The binder covers a mostly helical surface of the FAD assembly factor SdhE. Alanine, proline, methionine and valine side chains form a low nonpolar patch there, bordered by aspartates, glutamates and arginines and by short stretches of loop.

The target sequence is: MTHDLDITRKRLAMRSMRRGIKEMDLILSAFAKARLAEYDAEDLRTYEDLMEESDLDIYRWVSGQAEAPARFAPMVADISVLAEGLTRPRGD

The binder is a nanobody of 116 residues, with this starting sequence: QLQLVESGGGLVQAGGSLRLSCTASGSSKVMGWFRQGPGKEREFVAVITVDSGGTYYVDSVKGRFTISRDNAKNTLYLQMNSLKSEDTAVYYCAASDSFGHNMKYWGKGTRVTVSS

Folding the sequences together gives this model.
């Protein structure tokens, strides 16, 4: 049980790092590092389903450019907090 | 068993505002608002993540509705501005112990009627 979750987390962290869009690579890699250890099996399954969507669609949902499917809304909300921190003004 | 009690519904003119409240008997990972209009299926309105404070809205309410939460009171809010007749519905508070599936706990709803 716990061992299976650790294997799943490692697999999903690798998938989070291998996106076709540089901004999504940055956001999802940071998110996986920060949050996936706290996800239970059900949340990891939902994250795995999200990772099956195209990089462009995920980016549009996280950035607010398109409406996410309702089943992903809470997870997109969680990711968006980290994404906003990465895109906030940096003193330029 | 988490209990959710909504309040703040009522009759309001189009263009007006209402603030809904939902008091929870405990905490959860996710809280949100859903609504069911006459003759329609229940639809998602907005969600907030309890730990991170992330929010997400259905496109039809973006810029008009704001979801928020008072952590000390376990109270969820929905500020509804620029109300339209299509916002007429019974509004339900909902909560879940996970981020990515159907809400587990539901309130009984509070009625919002938007008139011209």
């Amino acid at each position: 049980m716990t061992h299976d979750l650790d294997i799943t987390r490692k697999r999903l962290a690798m998938r989070s790092m291998r996106r076709g869009i540089k901004e999504m690579d940055l956001i999802l890699s940071a998110f996986a590092k920060a949050r996936l250890a706290e996800y239970d099996a059900e949340d990891l399954r939902t994250y795995e389903d999200l990772m099956e969507e195209s990089d462009l669609d995920i980016y549009r949902w996280v950035s607010g450019q398109a409406e996410a499917p309702a089943r992903f809304a809470p997870m997109v909300a969680d990711i968006s907090v980290l994404a906003e921190g990465l895109t906030r003004p940096r003193g330029d | 068993q988490l209990q959710l009690v909504e309040s703040g519904g009522g009759l309001v003119q189009a263009g007006g505002s209402l603030r809904l409240s939902c008091t929870a008997s405990g905490s959860s990972k996710v809280m949100g608002w859903f609504r069911q209009g006459p003759g329609k299926e229940r639809e998602f309105v907005a969600v907030i993540t309890v730990d991170s404070g992330g929010t997400y809205y259905v496109d039809s309410v973006k810029g008009r509705f704001t979801i928020s939460r008072d952590n000390a009171k376990n109270t969820l809010y929905l500020q509804m501005n620029s109300l339209k007749s299509e916002d007429t519905a019974v509004y339900y508070c909902a909560a879940s112990d996970s981020f990515g599936h159907n809400m587990k706990y539901w309130g009984k709803g509070t009625r919002v009627t938007v008139s011209s």

All structures and effects on binding described here are computed predictions, and none comes from a laboratory measurement. Residues are numbered sequentially along each chain, not by an antibody scheme. Each candidate makes one or more swaps in the binder and is compared with the running best.

## Candidate 1: D51S

With D51S, predicted affinity increases. Binder Asp51 has no steady partner, whereas serine forms a hydrogen bond to target Arg35. Removing a negative charge near target Glu38 may also help. This candidate becomes the running best.

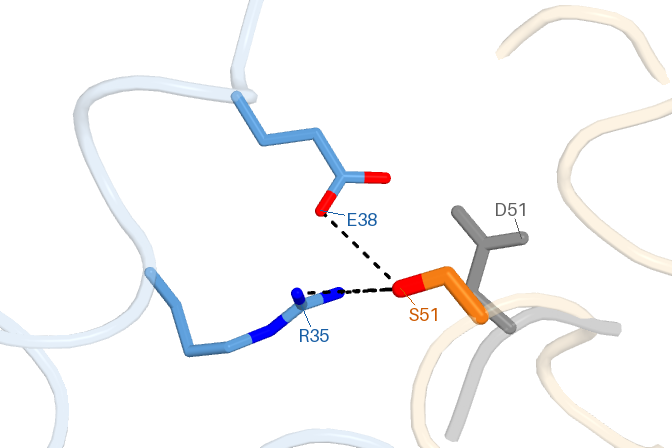
D51S beside target Arg35 and Glu38, with the old side chain in gray, the new one in orange and target residues in blue. Here and below, any dashes link polar atoms that lie close in one sampled model; the description keeps to bonds found in a majority of the models.

## Candidate 2: V47W + T49V + Y56R

V47W + T49V + Y56R reduces predicted binding. In the running best, Val47 rests on target Ala73 and Pro74, and Thr49 on target Asp78. Tyr56 covers target Ala68, Ala73 and Val76 and hydrogen-bonds to the Ala68 backbone. The variant cannot be placed reliably on the target. Crowding from tryptophan or loss of the tyrosine ring could be responsible, but the swaps cannot be judged separately, and all are dropped.

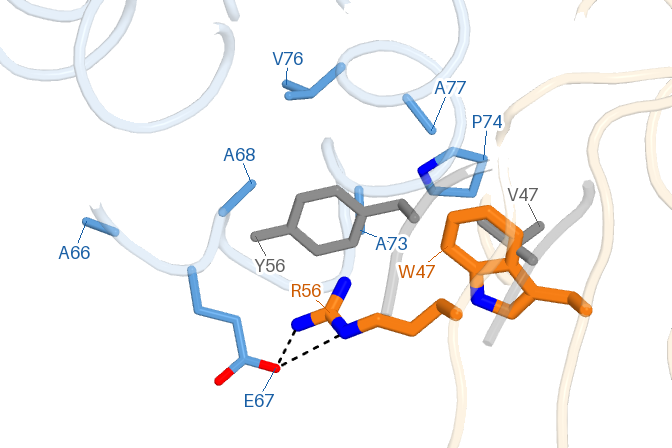
Y56R and V47W near target Ala68, Ala73, Pro74 and Val76.

## Candidate 3: T49F

The predicted effect of T49F is strongly negative. Threonine lies against target Asp78, while the phenylalanine variant has no dependable binding arrangement. A large nonpolar ring is probably a poor neighbor for a carboxylate, which favors water or hydrogen-bond donors. Thr49 stays.

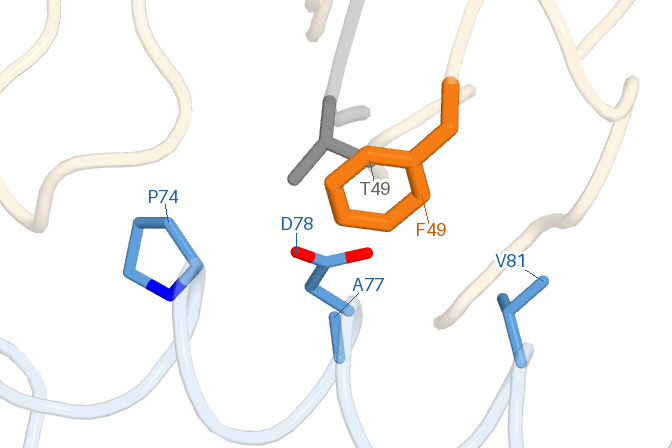
T49F with target Pro74, Ala77, Asp78 and Val81.

## Candidate 4: T49H + F99Y + H101N

For T49H + F99Y + H101N, predicted binding is improved. His49 keeps the contact with target Asp78 and adds a hydrogen bond to it. Tyr99, like phenylalanine, lies against target Tyr39 and Asp43 and bonds to Asp43 through its backbone, but it touches target Met75 in place of Asp78.

Where His101 leans only on target Arg71, Asn101 meets target Ala70, Arg71 and Pro74 and hydrogen-bonds to the Ala70 backbone. The added polar bonds plausibly contribute, although this comparison credits no single swap. All three are carried forward.

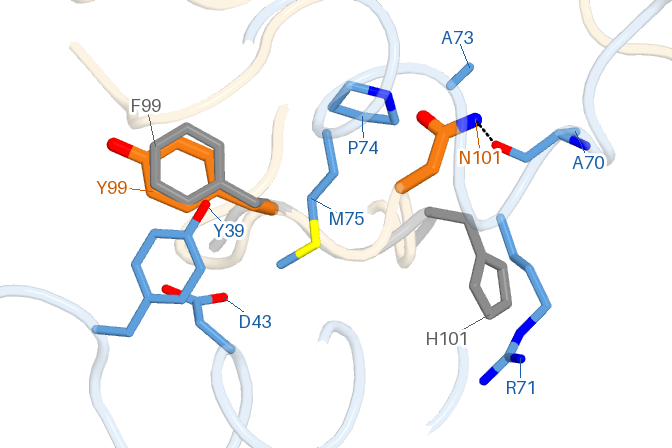
F99Y and H101N among target Tyr39, Asp43, Ala70, Arg71, Pro74 and Met75.

## Candidate 5: G54L

Predicted affinity decreases sharply with G54L. Binder Gly54 just grazes target Ala77 and Val81, and leucine leaves the complex poorly defined. Light contact need not mean spare room: the side chain may collide with the helix, or the binder loop may need glycine's backbone freedom. Glycine is retained.

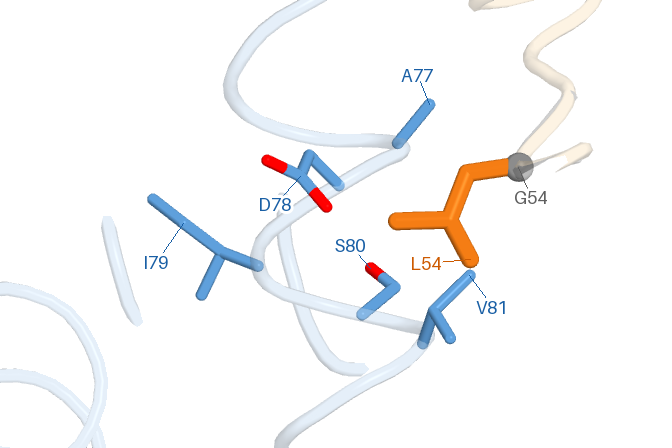
G54L overlaid on the earlier design's pose, beside target Ala77, Asp78 and Val81.

## Candidate 6: S52Y + T55V + S98D

S52Y + T55V + S98D greatly reduces predicted binding and is discarded. Binder Ser52 and Ser98 hydrogen-bond to target Asp78 and Glu42 respectively, while Thr55 brushes target Ala77. No trustworthy complex emerges after the swaps. Tyrosine may be too long to replace the serine bond, and aspartate may repel Glu42, but neither effect is isolated.

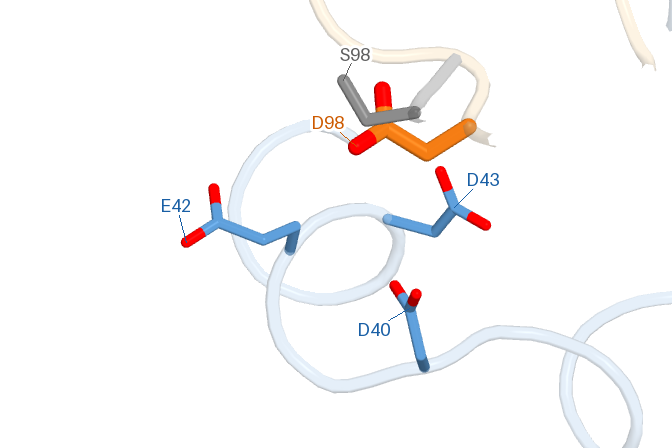
S98D near target Asp40, Glu42 and Asp43.

## Candidate 7: N101Y

N101Y has a large negative predicted effect. Asparagine fits against target Ala70, Arg71 and Pro74, whereas the tyrosine variant's placement is uncertain. The long aromatic side chain probably cannot reproduce the short amide's bond to the Ala70 backbone. Asn101 stays.

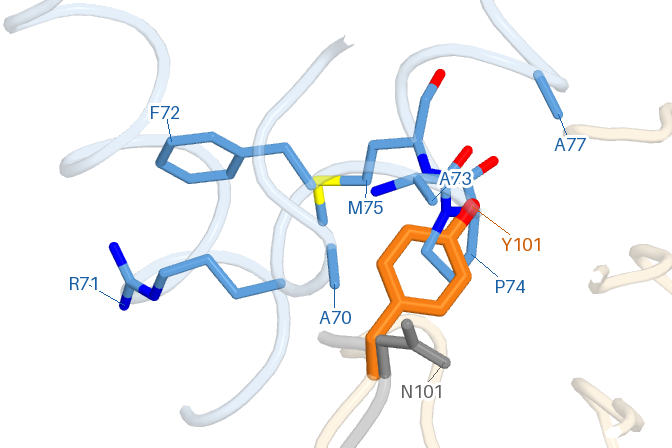
N101Y superimposed on the earlier design's pose, with target Ala70, Arg71 and Pro74.

## Candidate 8: V30W

With V30W, predicted affinity decreases steeply. Binder Val30 makes a compact nonpolar contact with target Pro74, and tryptophan yields no convincing complex. The indole may be too bulky for this spot, holding the surfaces apart. Valine is kept.

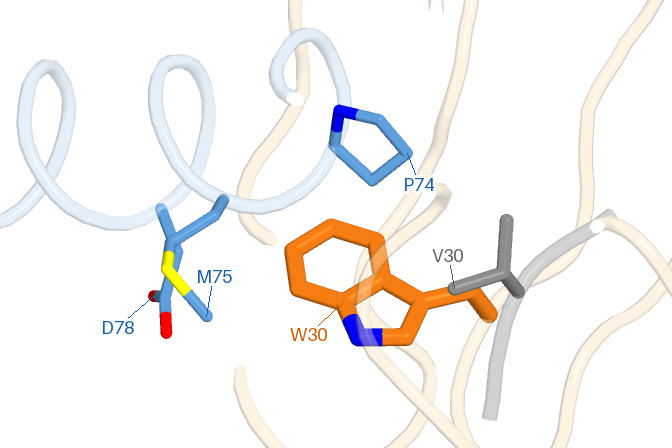
V30W beside target Pro74, Met75 and Asp78.

## Candidate 9: Y99F

Predicted binding is much reduced by Y99F, which reverses one swap from candidate 4. Tyr99 contacts target Tyr39, Asp43 and Met75, but without its hydroxyl the binder has no reliable placement. This supports keeping tyrosine in the present background. The contacts do not explain why, since the hydrogen bond to Asp43 uses the binder's backbone.

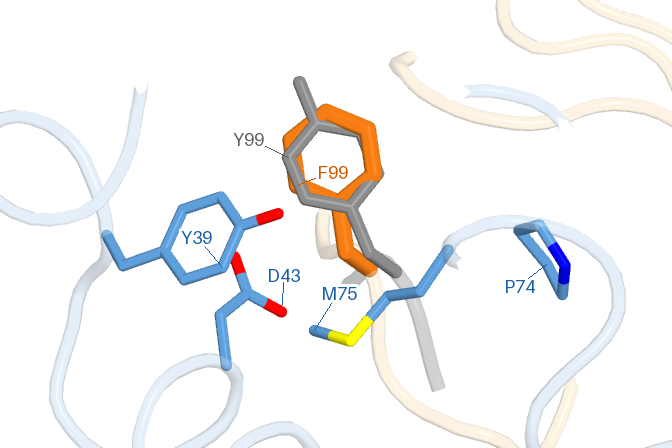
Y99F laid over the earlier design's pose, with target Tyr39, Asp43 and Met75.

## Candidate 10: N101D

The predicted effect of N101D is strongly negative, and the swap is dropped. Asn101 bonds to the backbone of target Ala70, while the aspartate variant cannot be positioned with confidence. Aspartate is about the same size but is charged and lacks the amide's hydrogen-bond donor, suggesting that chemistry matters here as well as shape.

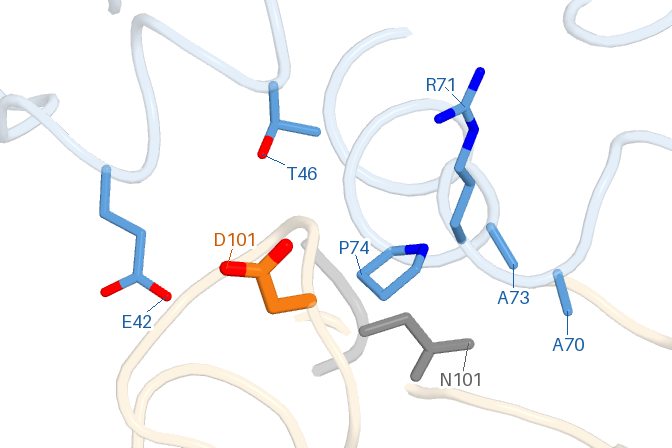
N101D among target Glu42, Thr46, Ala70, Arg71 and Pro74.

## Candidate 11: S51K

S51K increases predicted affinity. In the current running best, Ser51 no longer holds a steady target contact. Lysine forms a salt bridge with target Glu38, its length and positive charge apparently suiting this acidic edge. The swap joins the running best.

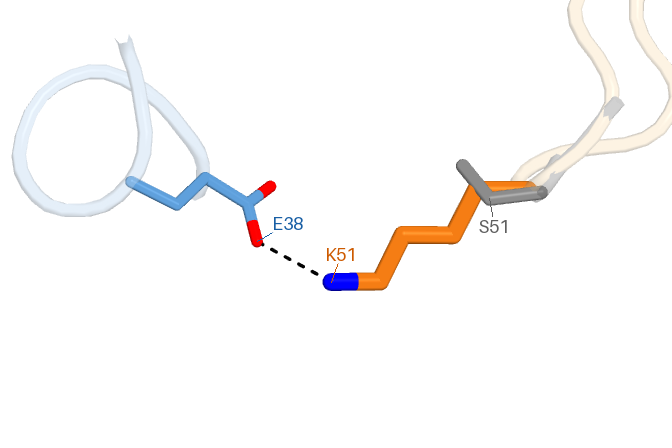
S51K with target Glu38.

## Candidate 12: G100S

With G100S, predicted binding is improved. Glycine lightly touches target Thr46 and Arg71, and serine extends these faint contacts to target Glu42 and Pro74. They explain little by themselves, although serine may fill a small gap or steady the binder loop. Ser100 is carried forward.

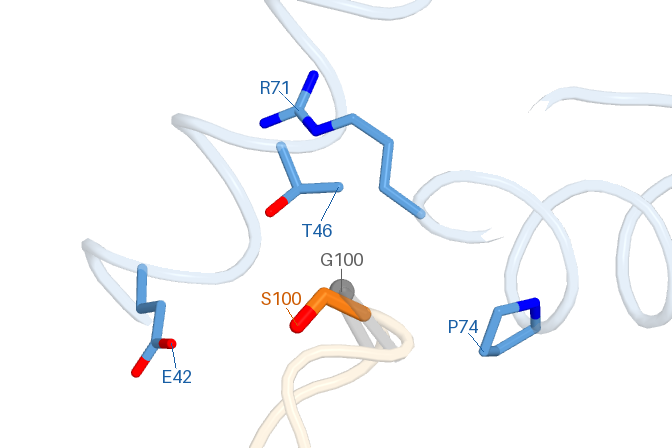
G100S near target Glu42, Thr46, Arg71 and Pro74.

## Candidate 13: G54M

G54M brings a large decrease in predicted affinity. Glycine's glancing approach to target Ala77 and Val81 gives way to an ill-defined complex. Flexible methionine fares like branched leucine, consistent with a need for little bulk or for glycine's backbone geometry. Gly54 remains.

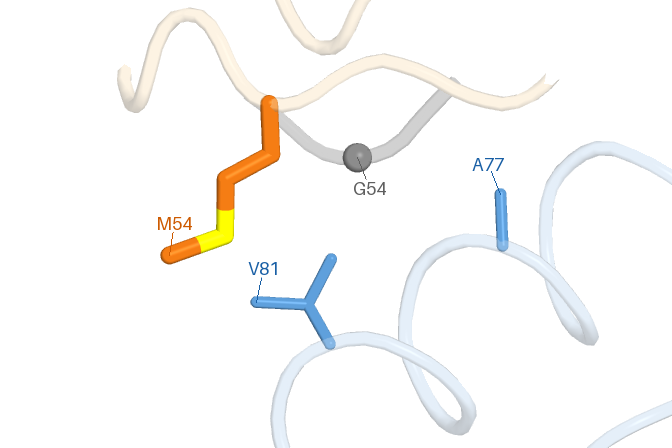
G54M beside target Ala77 and Val81.

## Candidate 14: N101Y

Tried with Lys51 and Ser100 now in the binder, N101Y again greatly reduces predicted binding. Asparagine touches target Ala70 and Pro74 and bonds to the Ala70 backbone, while tyrosine gives no dependable arrangement. The intervening swaps do not appear to accommodate it, so asparagine stays.

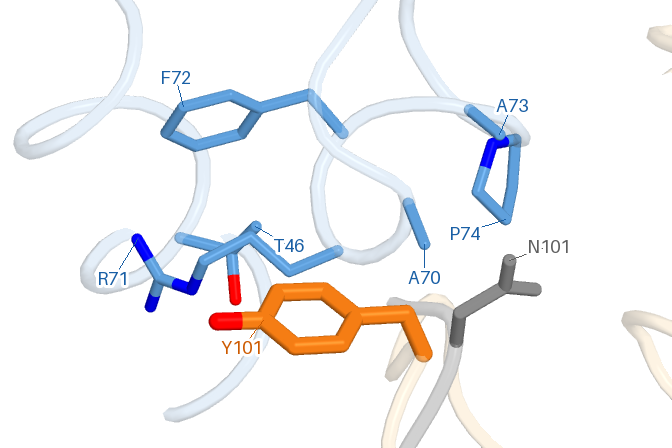
N101Y overlaid on the earlier design's pose, near target Thr46, Ala70, Arg71 and Pro74.

## Candidate 15: N101F

For N101F, the predicted effect is strongly negative. Phenylalanine lies against target Ala70, Arg71 and Pro74, but the bond to the Ala70 backbone disappears. Elsewhere, binder Ser100 gains a hydrogen bond to target Glu42 and contact with target Thr46, while binder Phe44 loses target Ala70 and Ala73. The ring seems to shift the interface at a cost that the new contacts do not repay, and it is not kept.

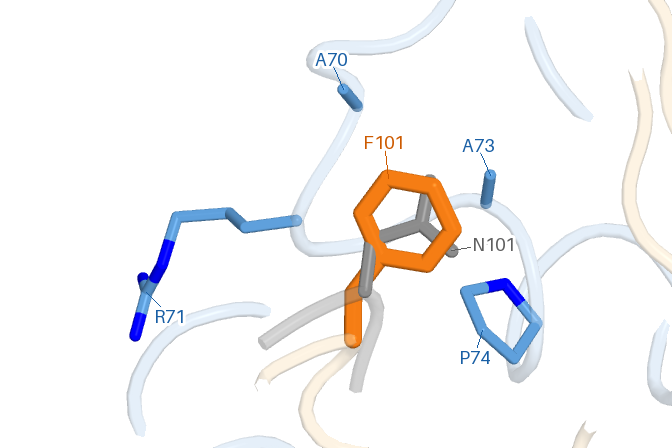
N101F with target Ala70, Arg71, Ala73 and Pro74.

## Candidate 16: K29R + S98P + Y99F

Predicted affinity decreases sharply with K29R + S98P + Y99F. Beforehand, Lys29 forms salt bridges with target Asp40 and Asp43, Ser98 bonds to target Glu42, and Tyr99 meets target Tyr39, Asp43 and Met75. The variant's contacts are too uncertain to describe. Arginine preserves the charge, whereas proline removes a hydroxyl and constrains the backbone. Y99F is already unfavorable alone in candidate 9, so the other swaps cannot be judged. None is retained.

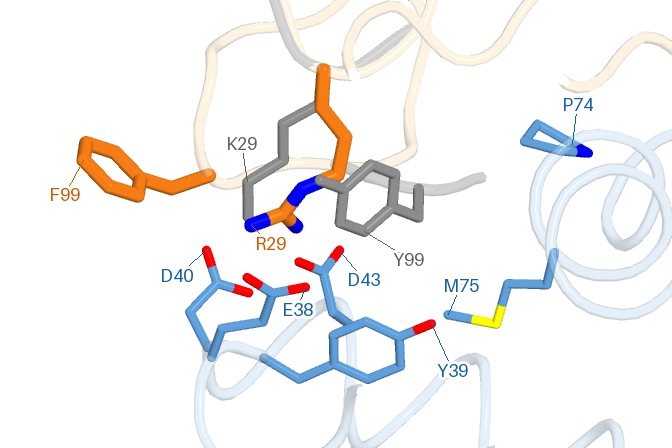
K29R and Y99F laid over the earlier design's pose, with target Tyr39, Asp40, Asp43 and Met75.

## Candidate 17: V47S

V47S leaves predicted binding much reduced. Valine sits on target Ala73 and Pro74, and with serine the binder finds no reliable position. A smaller, polar side chain probably covers this nonpolar patch poorly. Val47 stays.

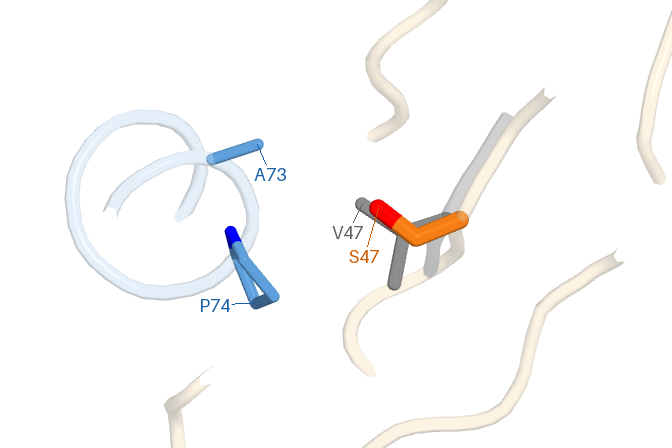
V47S beside target Ala73 and Pro74.

## Candidate 18: D97N + S100N + N101H

D97N + S100N + N101H has a large negative predicted effect. Binder position 97 goes from no steady contact to brushing target Asp40, and Asn100 replaces serine's faint contacts with hydrogen bonds to target Glu42 and Thr46. His101 rests on target Ala70 and Arg71, losing Pro74 and bonding to the backbone of Arg71 instead of Ala70. Binder Asp59 also loses its backbone hydrogen bond to target Glu67. The losses may outweigh the new bonds, though no single swap can be blamed. The running best stands.

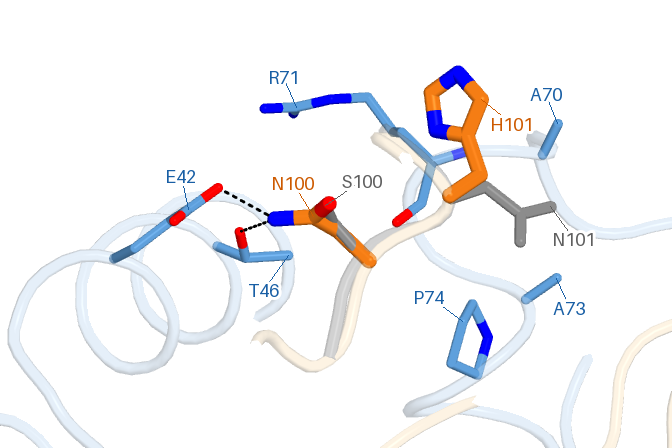
N101H and S100N among target Glu42, Thr46, Ala70, Arg71 and Pro74.

## Candidate 19: Y99F

When Y99F is made alone in the binder carrying Lys51 and Ser100, predicted affinity decreases, less severely than in candidate 9. Phenylalanine preserves the contacts with target Tyr39, Asp43 and Met75, including the backbone bond to Asp43, so they do not account for the difference. Tyrosine is kept.

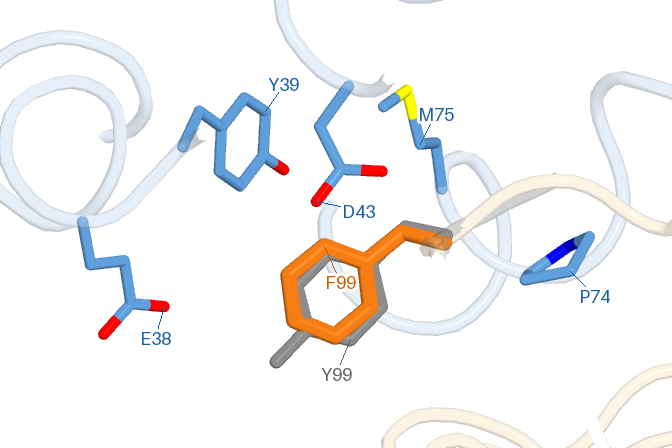
Y99F with target Glu38, Tyr39, Asp43, Pro74 and Met75.

## The resulting design

The overall best is candidate 12, which differs from the start by T49H + D51K + F99Y + G100S + H101N. Its predicted binding is greatly improved over the start, although confidence in the modelled interface is only moderate.

Its sequence is: QLQLVESGGGLVQAGGSLRLSCTASGSSKVMGWFRQGPGKEREFVAVIHVKSGGTYYVDSVKGRFTISRDNAKNTLYLQMNSLKSEDTAVYYCAASDSYSNNMKYWGKGTRVTVSS

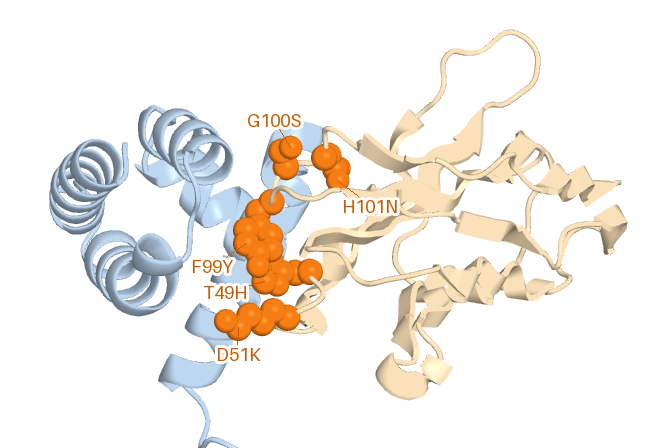
The whole final complex, with the target in pale blue, the binder in pale orange and side chains that differ from the start as orange spheres.

The predictions favor a binder that covers the nonpolar patch around target Ala73 and Pro74 with Val30, Phe44, Val47 and Tyr56, then supplies partners for the acidic border. Binder Lys29 pairs with target Asp40 and Asp43, and binder Lys51 with target Glu38. Hydrogen bonds run from binder His49 and Ser52 to target Asp78, and from binder Ser98 to target Glu42. Further along that binder loop, the preferences are tyrosine over phenylalanine at 99, serine over glycine at 100, and a short neutral amide at 101 that can bond to the backbone of target Ala70.

The predictions disfavor bulky replacements at binder positions 30 and 54, serine at 47, phenylalanine at 49, and aromatic or acidic side chains at 101. On this surface they favor keeping the nonpolar center closely fitted and placing positive charges or hydrogen-bond donors where they reach the surrounding acids.